Designing an antibody Fv against AF_0905

The target is UPF0292 protein AF_0905 from Archaeoglobus fulgidus: MEDYKPFFEAIDELKEKSENGWVVVVEGKKDVRSLRAIGVSGEIVVFTGYASTADTLKDRKVIILTDSDAKGMEIEKGLVEALKTYGKIPDVEIKRKIFSNVRKEISKVEEISAFYEKISGIEL

The starting Fv is: VH: EVQLVQSGAEVKKPGSSVKVSCKASGGTFSDYAISWVRQAPGQGLEWMGRIIPIFGDANYAQKFQGRVTITADESTSTAYMELSSLRSEDTAVYYCARESYYDSRGYYFDYWGQGTLVTVSS VL: NFMLTQPHSVSESPGKTVTISCTRSSGSIADNYVKWYQQRPGSAPTTVIYEDNQRPSGVPDRFSGSIDSSSNSASLTISGLKTEDEADYYCQSYDSSTYHWVFGGGTKLTVL

A model of the two together, with the target as the first chain:
Amino acid sequence: MEDYKPFFEAIDELKEKSENGWVVVVEGKKDVRSLRAIGVSGEIVVFTGYASTADTLKDRKVIILTDSDAKGMEIEKGLVEALKTYGKIPDVEIKRKIFSNVRKEISKVEEISAFYEKISGIEL
Amino acid sequence: EVQLVQSGAEVKKPGSSVKVSCKASGGTFSDYAISWVRQAPGQGLEWMGRIIPIFGDANYAQKFQGRVTITADESTSTAYMELSSLRSEDTAVYYCARESYYDSRGYYFDYWGQGTLVTVSS
Amino acid sequence: NFMLTQPHSVSESPGKTVTISCTRSSGSIADNYVKWYQQRPGSAPTTVIYEDNQRPSGVPDRFSGSIDSSSNSASLTISGLKTEDEADYYCQSYDSSTYHWVFGGGTKLTVL
Repeated sequence: MEDYKPFFEAIDELKEKSENGWVVVVEGKKDVRSLRAIGVSGEIVVFTGYASTADTLKDRKVIILTDSDAKGMEIEKGLVEALKTYGKIPDVEIKRKIFSNVRKEISKVEEISAFYEKISGIEL
Repeated sequence: EVQLVQSGAEVKKPGSSVKVSCKASGGTFSDYAISWVRQAPGQGLEWMGRIIPIFGDANYAQKFQGRVTITADESTSTAYMELSSLRSEDTAVYYCARESYYDSRGYYFDYWGQGTLVTVSS
Repeated sequence: NFMLTQPHSVSESPGKTVTISCTRSSGSIADNYVKWYQQRPGSAPTTVIYEDNQRPSGVPDRFSGSIDSSSNSASLTISGLKTEDEADYYCQSYDSSTYHWVFGGGTKLTVL
């Protein structure tokens, strides 16, 4: 049986930071819906381009939560570089914690809510 | 409107280099990747490489690794492709294209430059 | 790395339907979205299909795209063929292991 405690702990950390003013950046609207379903209540911003997204976030605490695949890592790398120009260091560790324990089941942020419901038994 | 305007046609000798420019207007240059694609006469499209201007990192197709350099200048909204050690088979139309981020899920080339003919002849 | 293989040419009469295949040599065709480009002689390519089956604004609905996982291929289907559809067509996909774009070899469509 897979041990999903680290996954749930990472989700709880995400929710806590979101409640405390951290802005979560995702790739699309389906990701927003997925995160809302599991109780992420703070601001979520959809990526629209490296420079434009970073400018929107230049005065904020940021969590980058893009997909755990090559495309999502490319976006993350570029956003990290863009935010550096404003002296900001975004959180990229929560994404690692979420996906490292479940990478054989899911790789996309939009999959989180259905997976959470499946392994927790909690109807969302 | 978004436009990609490329530098003019060039005639080059074997062994020399060519540098083609691609100036973007009508959008945020640092939001998108720029790809370079060439097409030899009567042949298909061949992807050469790309750059994401915000971090200056370029990726090259294996065939061109070591001969192509792709750069970007954010201050002028211009990407460049330099191909060295030119051979007659490098005669082609060279295109730049912007990689669109469509609904955060899709990448495709939504705007293309007009093409730059590079002729390599002895 | 993978290759995308297309037929060299296809032809069909006006008003008919044509399908152009794009077969991926290794890995799954479903791993990354497939794009289709149209190129008329002397012009830069233009996109007719992205995300496997989506049309950019201005592309007629007689252009459609599909994926067949069992044959590991994508298809571009053009119904109600018009003489203006005569062009070269290229499929394209992304190799996420190398961050490279891969083009198919191209298909010349002749409308007779």

The site spans helices and loops, mixing acidic residues (Glu27, Asp31, Asp67, Glu74, Glu110), lysines (Lys29, Lys71, Lys77) and more hydrophobic ones (Phe47, Tyr50, Ile75). Target residues have no prefix, while binder residues carry H: or L: for the heavy or light chain, each numbered sequentially. None of these binders has been made or assayed, so structures and outcomes alike are predictions.

1. What do H:Tyr101→Leu, H:Arg105→Trp and L:Ser96→Leu do for the starting design? They are predicted to be neutral, leaving it as poor as before. All three add hydrophobic character to CDR-H3 or CDR-L3, but the Fv has no reliable placement on the target with or without them. The start remains the running best.

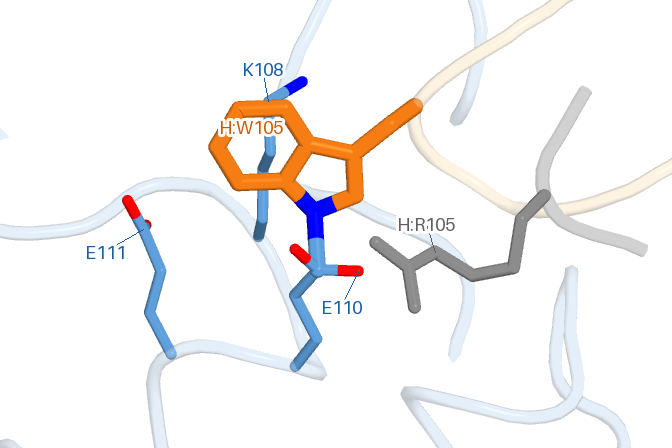
H:Arg105→Trp near target Lys108, Glu110 and Glu111, with the old binder laid onto the new pose (old side chain gray, new one orange, target residues blue). Here and below, any dashes link polar atoms that lie close in one sampled model; the text counts only contacts that most of the models share.

2. How does H:Tyr101→Leu fare alongside H:Ile52→Arg and H:Ser104→Pro? Computed binding stays equally poor. A positive charge in CDR-H2 and a leucine and rigid proline in CDR-H3 still give no dependable pose, and the changes are dropped.

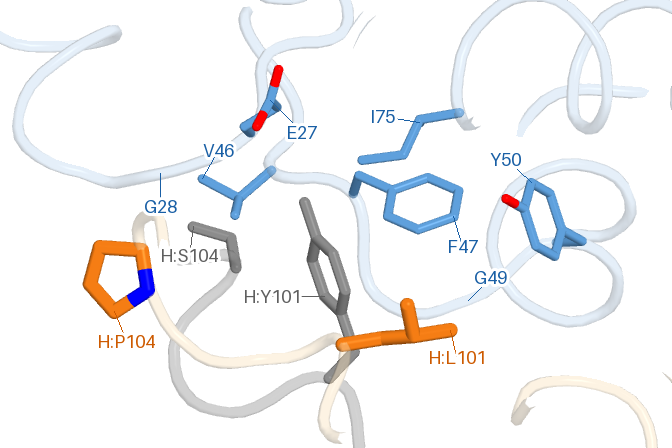
H:Tyr101→Leu and H:Ser104→Pro, with target Glu27, Phe47, Tyr50 and Ile75.

3. What about H:Ser100→Gly, H:Asp103→His and H:Arg105→Ser? By the score, this variant is as poor as the start. Loosening the CDR-H3 backbone and replacing two charged side chains leaves the placement uncertain, so nothing is carried forward.

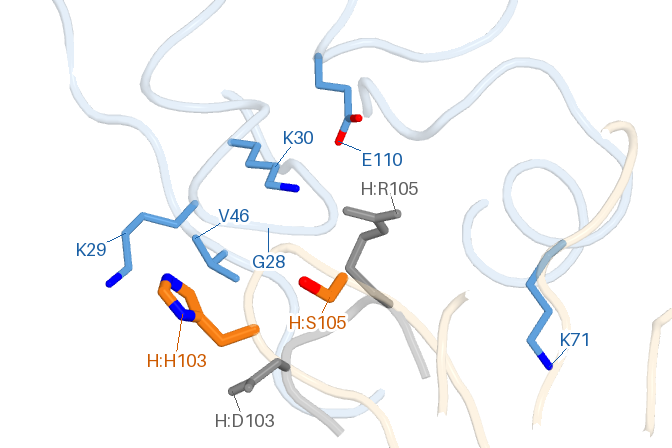
H:Asp103→His and H:Arg105→Ser, with target Lys29, Lys30, Lys71 and Glu110.

4. What comes of H:Asp103→Arg, H:Ser104→Asp and H:Arg105→Ser? Computed binding goes up, making this the running best. A defined pose appears, in which H:Asp104 rests against Gly28 and Lys29 and hydrogen-bonds to the Lys29 backbone, a natural role for a carboxylate. Neither H:Arg103 nor H:Ser105 holds a consistent contact, though the three changes arrive together and the credit cannot be divided.

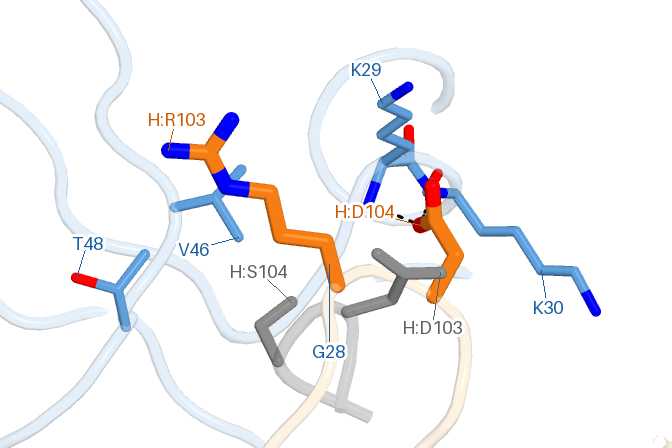
H:Ser104→Asp and H:Asp103→Arg near target Gly28, Lys29 and Lys30, with the old binder laid onto the new pose.

5. How does the design respond to H:Asp31→Phe and H:Phe55→His? The pair is predicted to be deleterious and is discarded. In CDR-H1, H:Asp31 hydrogen-bonds to the backbone from Tyr50 to Ser52 and to the Ser52 side chain, while H:Phe55 in CDR-H2 lies against Lys77 and Glu81. The variant has no trustworthy pose. Phenylalanine's inability to replace the carboxylate's bonds is a plausible cause, although the more polar histidine may contribute.

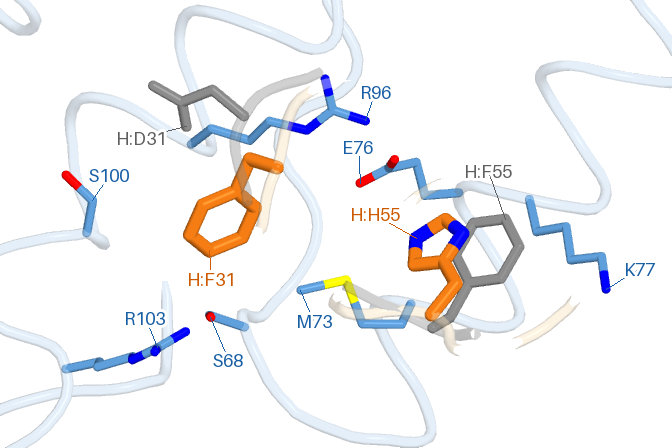
H:Asp31→Phe and H:Phe55→His near target Met73, Glu76, Lys77 and Arg96, with the old binder laid onto the new pose.

6. What follows from L:Asp31→Ser and L:Lys35→Gln? Computed binding is about the same, and the running best stands. Neither charged CDR-L1 residue has a steady target partner to lose. The variant's pose is uncertain, however, so its contacts cannot be compared.

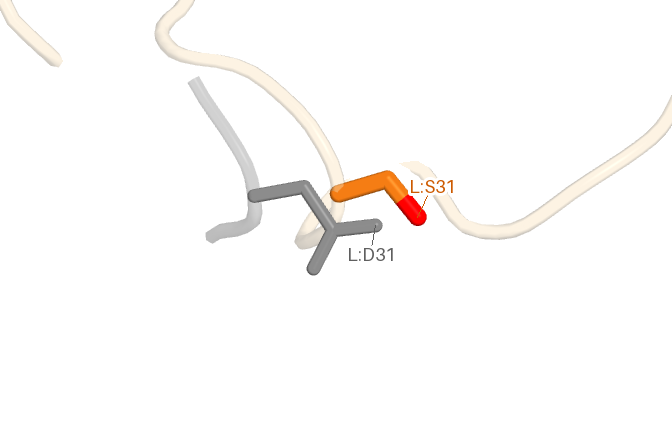
L:Asp31→Ser, with no target residue close enough to be drawn.

7. What does H:Asp104→Pro do alone? The predicted effect is negative, so aspartate stays. The contacts with Gly28 and Lys29 give way to an unreliable pose. Proline has no hydrogen-bonding side chain and constrains the backbone, and either property could unsettle CDR-H3.

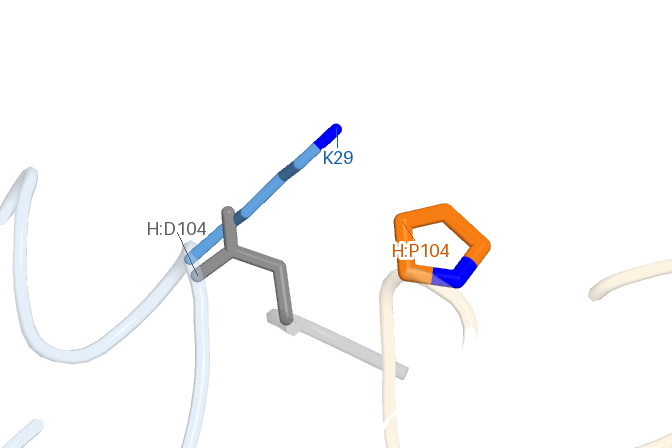
H:Asp104→Pro near target Lys29, with the old binder laid onto the new pose.

8. How does L:Tyr33→Lys compare? It is superior by the score and joins the running best. This CDR-L1 change trades an aromatic ring for a flexible, positive side chain, but neither engages the target consistently. The contacts do not explain the gain.

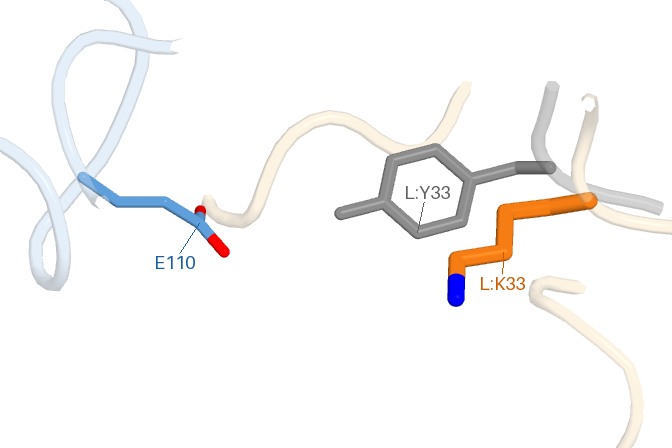
L:Tyr33→Lys, with target Glu110.

9. What happens with H:Asp104→Gly, H:Ser105→Thr and L:Lys33→Tyr? Computed binding goes down, and the variant is set aside. Beforehand, H:Asp104 bonds to the Lys29 backbone and H:Ser105 grazes Glu27; afterwards, the Fv cannot be placed with confidence. Removing the aspartate side chain and undoing the light-chain gain are both plausible causes, and threonine's part is unknown.

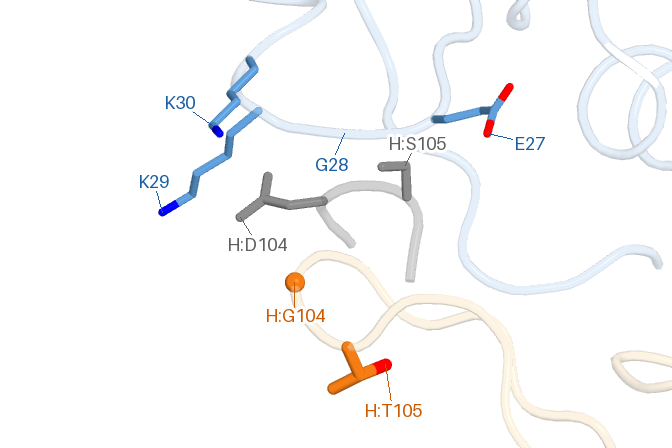
H:Asp104→Gly and H:Ser105→Thr, with target Glu27, Gly28, Lys29 and Lys30.

10. What is the effect of H:Arg103→Asp with H:Asp104→Lys? Computed binding goes up sharply, and both are kept. H:Arg103 sits close to the like charge of Lys29, whereas the restored H:Asp103 takes over the bond to the Lys29 backbone from position 104. H:Lys104 lies against Glu27 and Asp31, bonds backbone to backbone with Glu27, and forms salt bridges with Asp31, Asp67 and Glu110. The pair probably works by matching the loop's charges to the target's. The pose also shifts: H:Arg50 leaves the like-charged Lys71 and meets Glu74, and the L:Asp31 backbone bonds to Lys108, while H:Glu99 loses a salt bridge with Lys71.

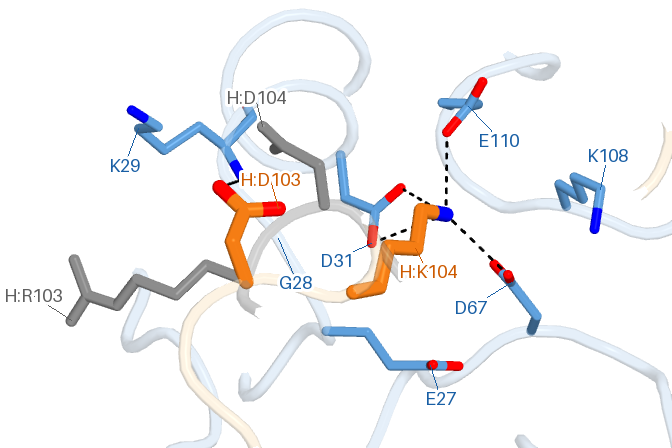
H:Asp104→Lys and H:Arg103→Asp, with target Glu27, Lys29, Asp31, Asp67 and Glu110.

11. Where do H:Ala33→His and H:Asp57→Glu leave the design? They are predicted to be beneficial and are carried forward. Neither old residue has a lasting contact, but H:His33 in CDR-H1 presses against Tyr50 and hydrogen-bonds to it, while H:Glu57 in CDR-H2 forms a salt bridge with Lys77. Longer reach may explain the gain, though neither change is tried alone. Nearby, H:Ile54 and H:Phe55 pick up Gly78, and H:Asp31 loses its backbone-to-backbone bond with Tyr50.

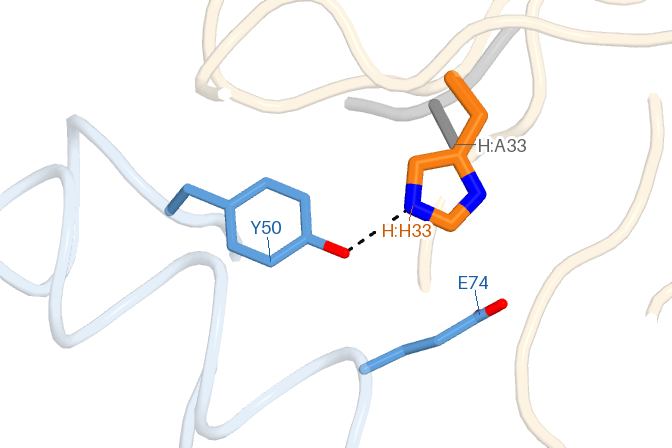
H:Ala33→His, with target Tyr50 and Glu74.

12. What do H:Phe55→Tyr, H:Asn59→Tyr and H:Gly106→Asp do together? The predicted effect is roughly neutral, so the running best is unchanged. Either ring at position 55 lies against Lys77 and Gly78, H:Tyr59 newly brushes Glu74, and H:Asp106 turns a glancing contact with Lys71 into a salt bridge. The cost of stripping water from a charge, or of losing glycine's flexibility, may cancel what that bridge offers.

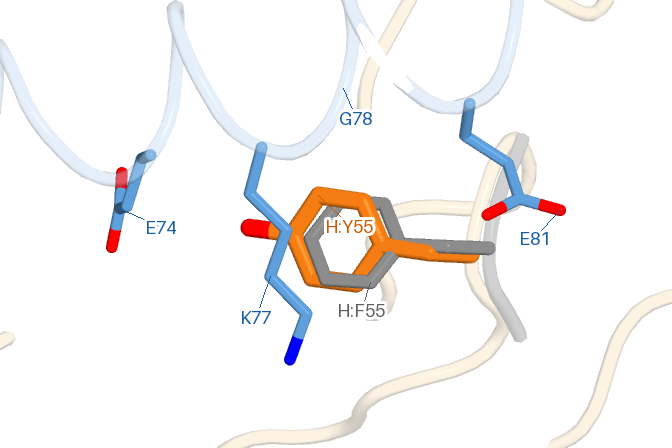
H:Phe55→Tyr, with target Glu74, Lys77, Gly78 and Glu81.

13. How do L:Asn32→Glu and L:Tyr94→His fare? They come out about level by the score and are not kept. L:Asn32 skims Lys71 and L:Tyr94 in CDR-L3 rests on it, but neither replacement holds a contact, and L:Tyr99 lets go of Ala70. Heavy-chain gains may compensate, as H:Tyr101 meets Thr48 and H:Asp103 forms a salt bridge with Lys29.

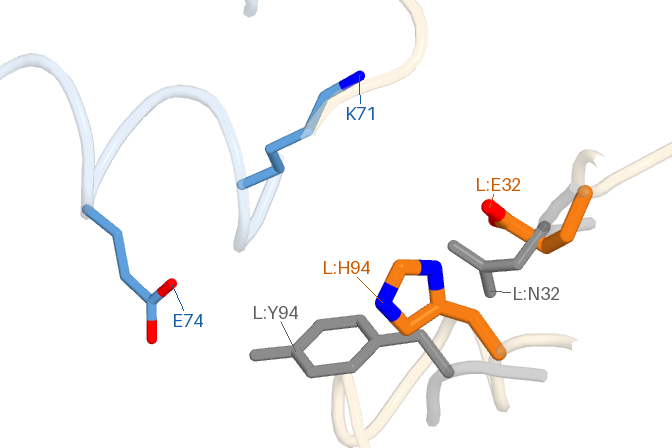
L:Tyr94→His and L:Asn32→Glu, with target Lys71 and Glu74.

14. What about H:Phe55→Tyr by itself? The predicted effect is slightly positive, and it enters the running best. The ring keeps Lys77 and Gly78 and adds Glu81, perhaps because a hydroxyl tip suits this charged helix face. Elsewhere, H:Ser105 gains hydrogen bonds to Glu27 and contact with Lys71. This suggests that the other two changes in variant 12 together add nothing useful.

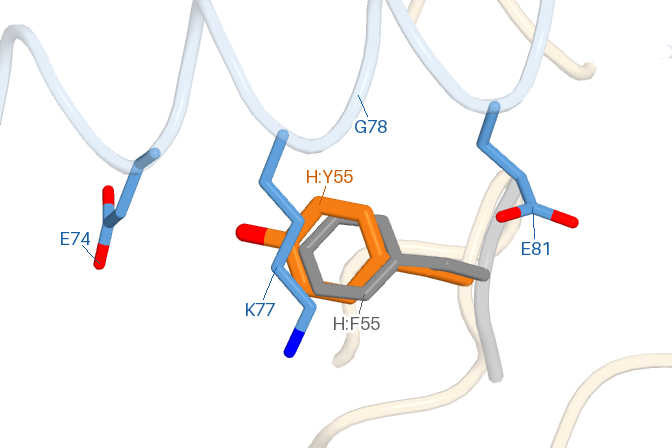
H:Phe55→Tyr, with target Glu74, Lys77, Gly78 and Glu81.

15. What results from H:Tyr101→Ser? The variant is far inferior by the score, and tyrosine is retained. H:Tyr101 lies against Phe47 and Ile75 while bonding to the Glu27 backbone; the much smaller serine keeps only Phe47. H:Lys104 also loses its backbone bond with Glu27 and its packing against Glu27 and Asp31, despite new contacts elsewhere. The ring therefore seems both to cover a hydrophobic patch and to brace CDR-H3.

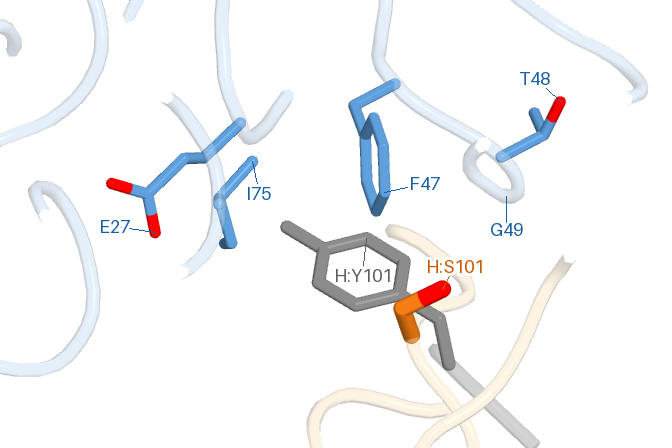
H:Tyr101→Ser, with target Glu27, Phe47, Thr48, Gly49 and Ile75.

16. How does H:Asp31→Ser compare? It is predicted to be strongly deleterious and is rejected. H:Asp31 sits against Gly49 and Ser52, bonding to the backbone of Tyr50, Ala51 and Ser52 and to the Ser52 side chain. With serine, no reliable pose remains. The carboxylate probably caps the exposed backbone amides at the start of this helix, a role that neither a short, neutral serine nor the phenylalanine of variant 5 would reproduce.

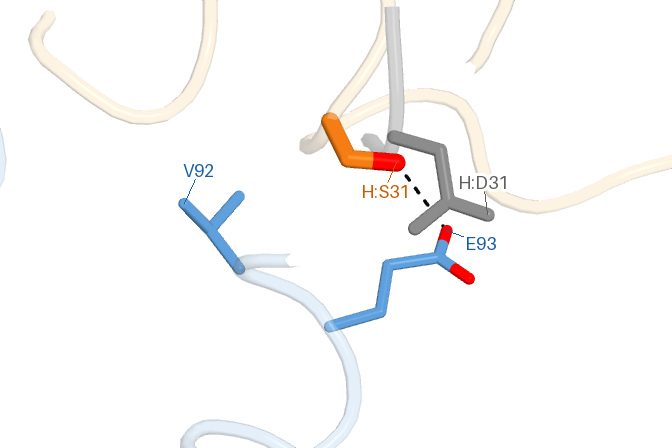
H:Asp31→Ser near target Val92 and Glu93, with the old binder laid onto the new pose.

The overall best is variant 14, with a confidently modelled interface and computed binding far above the start. It carries H:Ala33→His, H:Phe55→Tyr, H:Asp57→Glu, H:Ser104→Lys, H:Arg105→Ser and L:Tyr33→Lys.

Its sequence is: VH: EVQLVQSGAEVKKPGSSVKVSCKASGGTFSDYHISWVRQAPGQGLEWMGRIIPIYGEANYAQKFQGRVTITADESTSTAYMELSSLRSEDTAVYYCARESYYDKSGYYFDYWGQGTLVTVSS VL: NFMLTQPHSVSESPGKTVTISCTRSSGSIADNKVKWYQQRPGSAPTTVIYEDNQRPSGVPDRFSGSIDSSSNSASLTISGLKTEDEADYYCQSYDSSTYHWVFGGGTKLTVL

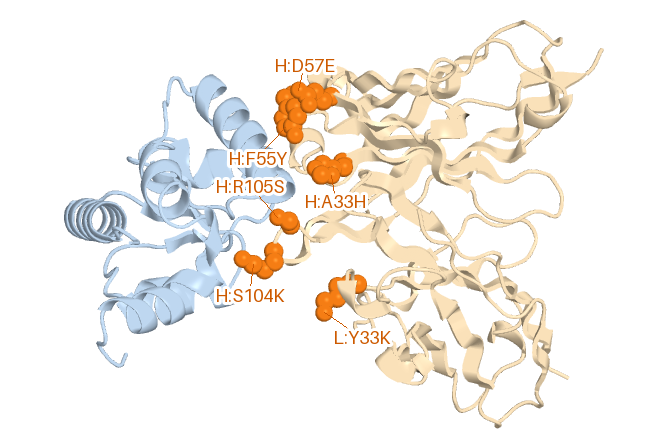
The whole final complex, with the target pale blue, the binder pale orange and side chains that differ from the start as orange spheres.

What does this target want from a binder? The predictions favor an interface led by the heavy chain: a carboxylate at H:31 for the helix beginning at Tyr50, a hydrogen-bonding aromatic at H:101 against Phe47 and Ile75, and a lysine at H:104 among Asp31, Asp67 and Glu110, accompanied by aspartate at H:103. In support, they favor histidine at H:33 on Tyr50 together with glutamate at H:57 for Lys77 and, slightly, tyrosine at H:55. A small polar serine at H:105 bonds to Glu27, and lysine at L:33 is favored without an evident contact.

The predictions argue against shrinking H:Tyr101, removing the acid at H:31, or putting proline at H:104, and they suggest keeping positive charge away from Lys29. An added contact is no guarantee of higher computed binding, as the variant with a new salt bridge from H:106 to Lys71 shows.